Mutations in a minibinder against an Lrp/AsnC family transcriptional regulator

The binder covered a surface of an Lrp/AsnC family transcriptional regulator where a helix lies beside strands and their adjoining loops. None of the designs was made or assayed, and all structures and binding effects are predictions.

Target sequence: MYCLIYIIEMNSSLDAIDIRILDIFQREGRISSQALAERVGLSTSPCWRRVRKLEKAGVLGRDVTLLNAAALGLDVIAIANVSLEDHHPDSVADFDRMVKARDEIQECFATSGEYDYMLKVICADIAAYDRLLSGHIMRCKAVHQVNTSFVLRSTKQTTALPLPG

Starting binder, 87 residues: SEKEEEFEKMLSAKDLTEKQRRMLRRLFKLLLLVAQIAERRGENLREAMERHMDAIINLVLREINAFGEEEEEFLRKNFEEFVEIFQ

Predicted starting complex, target first:
């Protein structure tokens, strides 16, 4: 109930054309202004004004190229659940610094469940993961336990957000 | 799968505690992962598994949060047996 109400209120300033622009952008990031305008049934000037409005509102994020990890030999994805023994701010800061220093750690979430953090890690192989785990993650004094689940098969991965519609 | 069926048969023939069963199931899952990667890369399965033996064992031991010599030896003994499933 509350999530639906907030979504409706947040989108009250977005019309159907704005939603179509967002959906195109999240799937075809480098579409030209002319092609975008044609897709949504506008001339280029009013289309560009809508895009600028969305940018100013902060709805459009950074524009980056996604890479194929498997093509680069990054064949292991691990989900690491981390519990800390010590939640002192200095210990949390030390863990945060380690996470930010390691490119293998793609995502780090502070979670409300049984564990304190969930990490998404990408590596070339299991040995590389073990080196990251033993040489960096477990070297943080606050870290008590790490439970690792390796991804055997990715059944769905998408960057597309659900849009109203 | 045929490999999972052979694993379960081997597991049922052993007198194991529940902790030991969990350890061996995790070991087998990591061997499956190593096999998938080695096959994709065109590598020899046995060589890839043996190259990763220490890492696999360490990861299983961390999951159980137990680094006893008995648990490590148990895993090493069974590792070689389970590699044969993939020959």
């Amino acid at each position: 109930m509350y999530c639906l109400i907030y979504i409706i209120e947040m989108n009250s300033s977005l019309d159907a054309i704005d939603i179509r622009i967002l959906d195109i952008f999240q799937r075809e990031g480098r579409i030209s202004s002319q092609a975008l305008a044609e897709r949504v049934g506008l001339s280029t000037s009013p289309c560009w004004r809508r895009v600028r409005k969305l940018e100013k509102a902060g709805v459009l994020g950074r524009d980056v190229t996604l890479l194929n990890a498997a093509a680069l030999g990054l064949d292991v994805i691990a989900i690491a659940n981390v519990s800390l023994e010590d939640h002192h701010p200095d210990s949390v800061a030390d863990f945060d610094r380690m996470v930010k220093a390691r490119d293998e750690i793609q995502e780090c979430f502070a979670t409300s469940g049984e564990y304190d953090y969930m990490l998404k890690v990408i590596c070339a192989d299991i040995a590389a993961y073990d080196r990251l785990l033993s040489g960096h993650i477990m070297r943080c004094k606050a870290v008590h336990q790490v439970n690792t689940s390796f991804v055997l098969r990715s059944t769905k991965q998408t960057t597309a957000l659900p849009l109203p519609g | 799968s045929e490999k999972e069926e052979e694993f379960e048969k081997m597991l049922s023939a052993k007198d194991l505690t529940e902790k030991q069963r969990r350890m061996l199931r995790r070991l087998f899952k990591l061997l499956l992962l190593v096999a998938q990667i080695a096959e994709r890369r065109g590598e020899n399965l046995r060589e890839a598994m043996e190259r990763h033996m220490d890492a696999i064992i360490n990861l299983v031991l961390r999951e159980i949060n137990a680094f006893g010599e008995e648990e490590e030896e148990f895993l090493r003994k069974n590792f070689e047996e389970f590699v044969e499933i993939f020959q």

The binder met the target through its second helix (including positions 26 to 41) and its third (including 52 to 63). Below, residues numbered 65 or lower are the binder's, and the rest are the target's. Each candidate was built from and compared with the best design up to that point, called the parent.

The first candidate changed K to M at position 29 and V to A at position 34, where the old residues only grazed target L152 and I126, respectively. Its predicted affinity was higher than the parent's, and both mutations were kept. The new residues were just as marginal, so their contacts did not explain the gain. Nearby, L59 reached target D130 and H52 left I126.

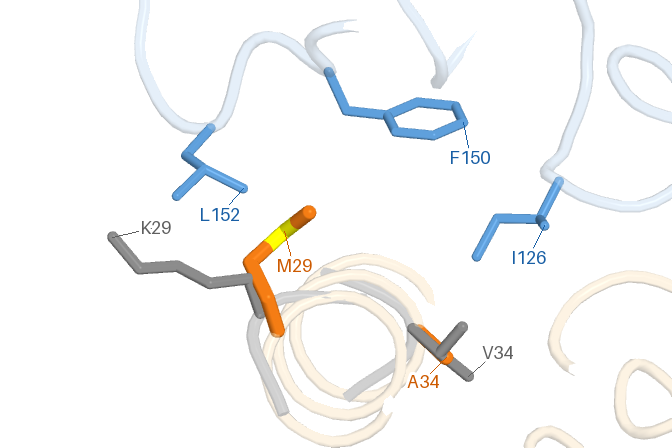
K29M and V34A near target I126, F150 and L152, with old side chains gray, new ones orange and target residues blue. In every panel, a dashed line is a polar contact in that particular model; a bond that most other predictions lack is treated as absent in the text.

The next changed I to F at position 37 and A to V at position 55. I37 had rested against target D75, and A55 against I126, A127 and D130. This was predicted to be a far worse binder and was dropped. No reliable placement on the target emerged. Both side chains grew, so crowding at either site may have been responsible.

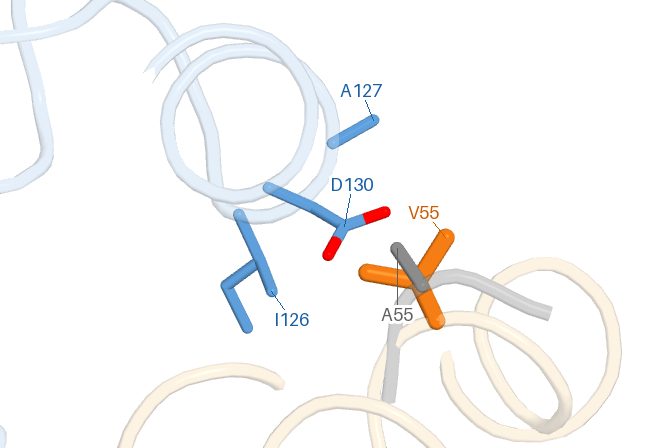
A55V beside target I126, A127 and D130.

R to K at position 41 was paired with L to I at position 59. R41 had formed a salt bridge with target D75 and hydrogen bonds to the G73 and A124 backbone, while L59 touched Y129, D130 and F150. Binding was modelled as tighter, and this candidate became the parent. K41 retained only the salt bridge, and I59 exchanged F150 for L133. Elsewhere, R40 lost its salt bridge, but R26 bonded to N147, L30 reached I126 and Q36 met L152. The benefit may have come from this broader reseating.

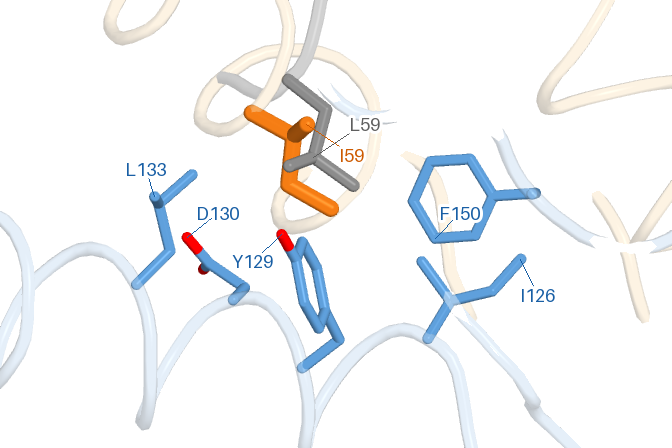
L59I among target I126, Y129, D130, L133 and F150.

Another candidate changed L to I at position 33 and A to R at position 55. L33 had lain against target I126, F150 and L152, and A55 against the target helix. Relative to the parent, computed affinity fell sharply, and the pair was discarded. The binder had no dependable bound arrangement. A long arginine may not have fitted at 55, or isoleucine's branching near the backbone may have suited 33 poorly.

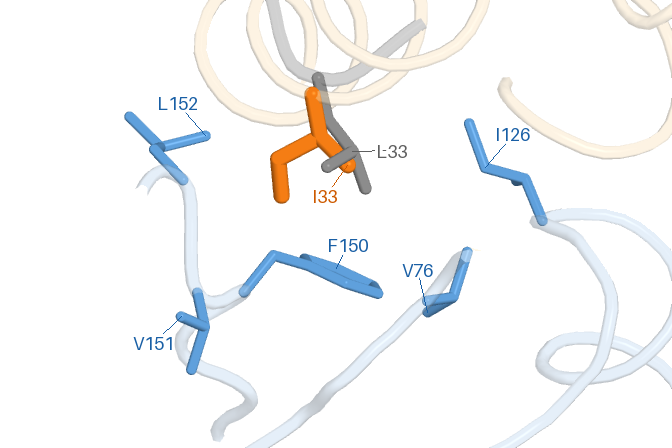
L33I, laid onto the parent's pose, with target V76, I126, F150, V151 and L152.

L to Y at position 30 came with R to K at position 62. L30 had touched target I126 and F150, and R62 had contacted and hydrogen-bonded to S134. With these mutations in place, affinity was expected to be much lower, and the parent stood. Y30 retained only F150, while K62 reached M138 but lost the hydrogen bond. Lysine has fewer hydrogen-bond donors than arginine, and tyrosine may have been too bulky for the nonpolar patch.

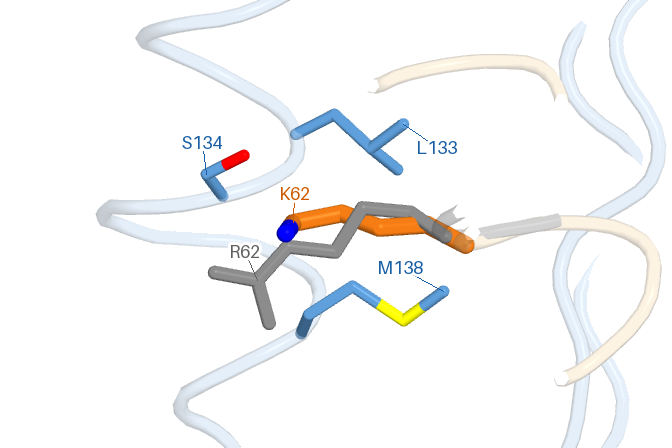
R62K next to target L133, S134 and M138.

The following candidate changed N to F at position 58 and I to W at position 59. N58 had hydrogen-bonded to target D130 and S134, and I59 had sat against Y129, D130 and L133. Predicted affinity was far below the parent's, and neither mutation was kept. No credible complex was obtained. Phenylalanine cannot make asparagine's hydrogen bonds, and adjacent aromatic rings probably overfilled the space along the target helix.

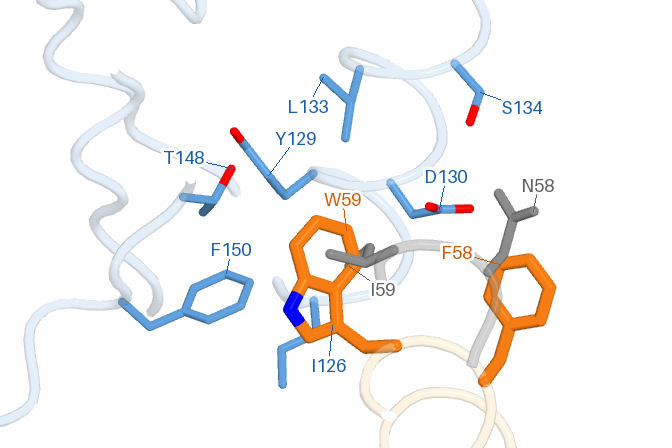
N58F and I59W facing target Y129, D130, L133, S134 and F150.

L to M at position 33 was combined with R to Y at position 62, replacing the leucine on target I126, F150 and L152 and the arginine bonded to S134. The prediction was a worse binder, which was set aside. M33 kept leucine's partners. Y62 touched L133, S134 and M138, but both it and N58 lacked the hydrogen bond to S134, and L30 left I126. The added packing apparently did not repay these losses.

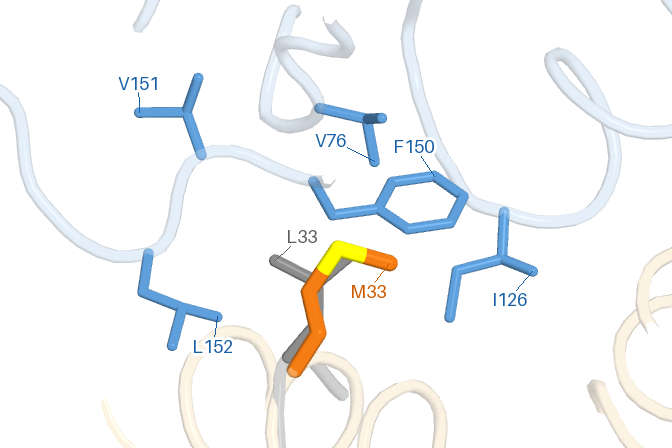
L33M with target V76, I126, F150, V151 and L152.

A to F at position 34 accompanied I to K at position 37. A34 had only brushed target I126, and I37 had leaned on D75. Modelled binding was much looser, and the parent was retained. The binder could not be placed with confidence. Although lysine could in principle pair with D75, the large ring at 34 may have obstructed the approach, or position 37 may have needed its nonpolar side chain.

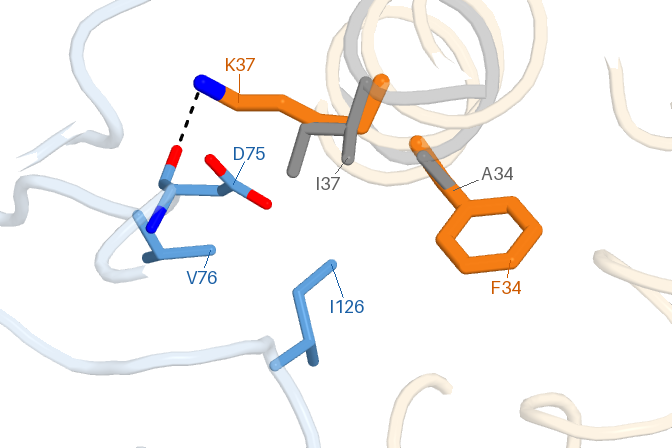
A34F and I37K near target D75, V76 and I126.

L to M at position 33 was tried again, with E to N at position 63. L33 still occupied its nonpolar patch, and E63 lay along target V146, N147 and T148, hydrogen-bonding to both the backbone and side chain of T148. Computed affinity was lowered, and the candidate was dropped. M33 again kept its partners, though Q36 left L152. N63 lost V146 and the bond to the T148 side chain, plausibly because asparagine is shorter and uncharged.

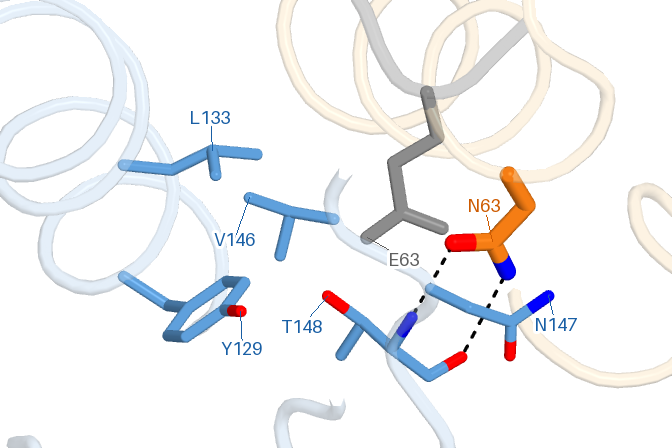
E63N with target Y129, L133, V146, N147 and T148.

N to Q at position 65 altered a binder loop residue that had no consistent contact with the target. Once it was introduced, expected affinity rose, and the mutation was carried forward. Q65 hydrogen-bonded to the backbone of target H144, and R62 gained contact with M138. As the only mutation, it accounted for the gain, probably because an extra methylene brought the amide within reach of the strand.

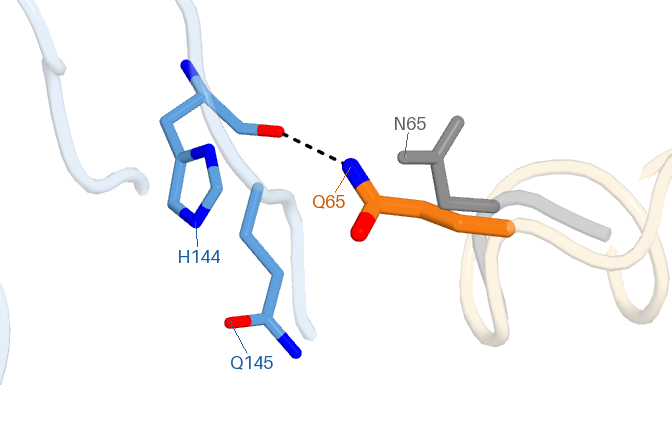
N65Q beside target H144 and Q145.

The next candidate changed H to Y at position 52 and A to S at position 55. H52 had touched target D125, and A55 had touched I126, A127 and D130. Predicted affinity exceeded the parent's, and both mutations were adopted. Y52 hydrogen-bonded to D125 and spread across I126 and A127, while S55 kept alanine's partners. A ring tipped with a hydroxyl seemed to suit this mixed acidic and nonpolar spot, though neither mutation was tried alone.

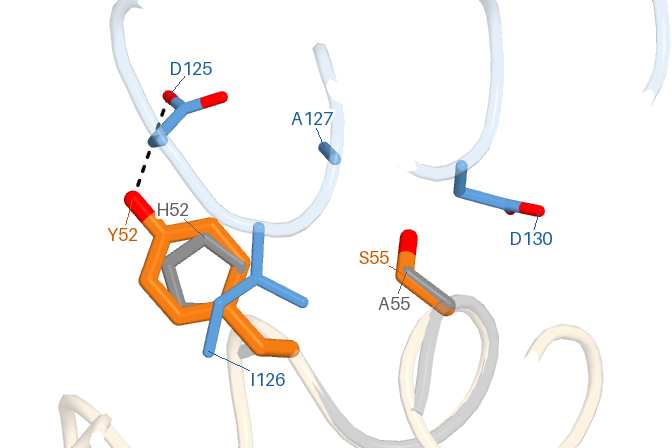
H52Y and A55S against target D125, I126, A127 and D130.

R to T at position 62 was paired with E to N at position 63. R62 had bonded to target S134 and touched M138, and E63 had engaged V146 through T148. This was computed to be a poorer binder and was not kept. T62 touched L133 and M138 but left S134, and N63 again lost V146 and the T148 side-chain bond. Both replacements were probably too short to maintain the original hydrogen bonds.

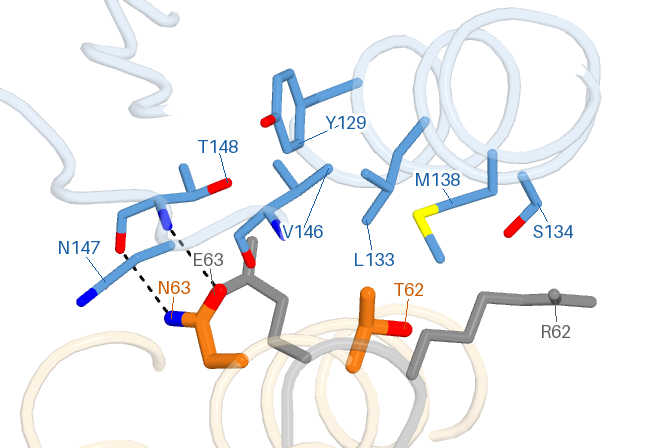
R62T and E63N with target L133, S134, M138, V146, N147 and T148.

L to A at position 30, which by then touched only target F150, was combined with E to N at position 63, on the V146 to T148 strand. Binding was predicted to be looser, and the parent remained. A30 still met F150, presumably covering less of it. N63 added a hydrogen bond from its backbone to Q145 but showed the same losses as before, and R62 left S134.

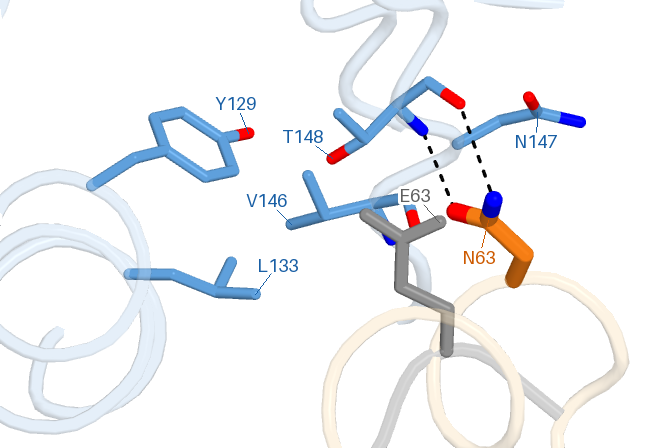
E63N alongside target V146, N147 and T148.

R to D at position 26, where arginine had hydrogen-bonded to target N147, was also combined with E to N at position 63, the residue bonded to T148. Modelled affinity decreased, and the pair was rejected. D26 made no lasting contact, and N63 retained only its contact with N147 and the T148 backbone bond. Shortening both residues likely loosened the hold on this strand. Asparagine at 63 had accompanied a predicted loss in every pairing, which implicated it without isolating it.

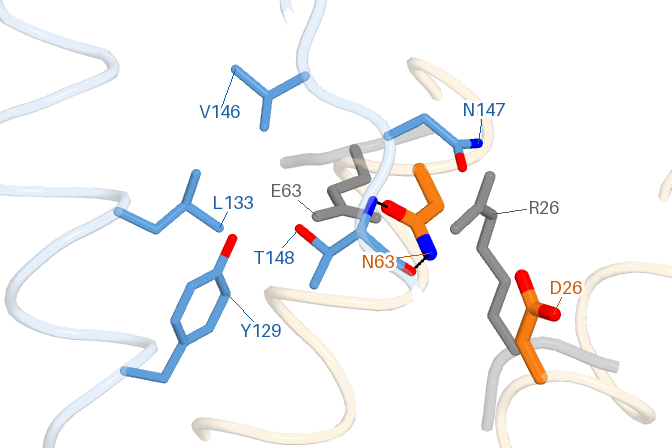
E63N near target Y129, L133, V146, N147 and T148.

L to K at position 33 came with Y to R at position 52. L33 had covered target I126, F150 and L152, and Y52 had spanned D125 through A127. With both present, expected affinity was lower, and the parent was retained. K33 kept leucine's partners, added V76 and bonded to the D75 and V151 backbone. R52 formed a salt bridge with D125 but lost A127. The new polar contacts may not have offset placing a charge in a nonpolar patch and removing the ring.

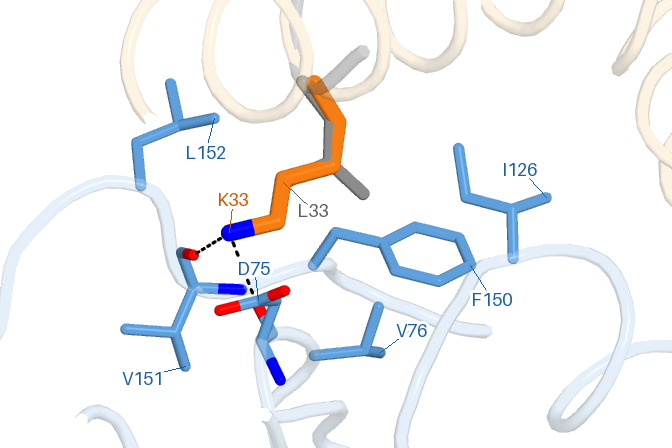
L33K among target D75, V76, I126, F150, V151 and L152.

The best design overall carried M29, A34, K41, Y52, S55, I59 and Q65. It was predicted to bind far better than the starting design, with a confidently modelled interface.

Final sequence: SEKEEEFEKMLSAKDLTEKQRRMLRRLFMLLLLAAQIAERKGENLREAMERYMDSIINIVLREIQAFGEEEEEFLRKNFEEFVEIFQ

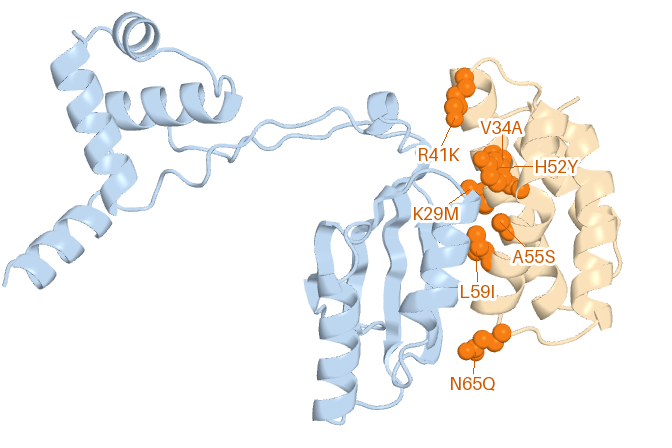
The final complex, with the target pale blue, the binder pale orange and side chains that differ from the start as orange spheres.

The predictions favored aliphatic residues at the center of this interface: leucines at 30 and 33 on the target's I126, F150 and L152 patch, isoleucine at 37 against D75, and isoleucine at 59 against D130 and L133. Small residues were preferred at 34 and 55, and tyrosine at 52. Around these, the favored polar side chains were those that reached a partner: R26 to N147, Q36 to the L152 backbone, K41 to D75, N58 to D130 and S134, R62 to S134, E63 to T148 and Q65 to the H144 backbone. Although most evidence came from paired mutations, the predictions argued against aromatic bulk at 30, 34, 37, 58 and 59, residues larger than serine at 55, replacing L33, and shortening the side chains at 26, 62 and 63.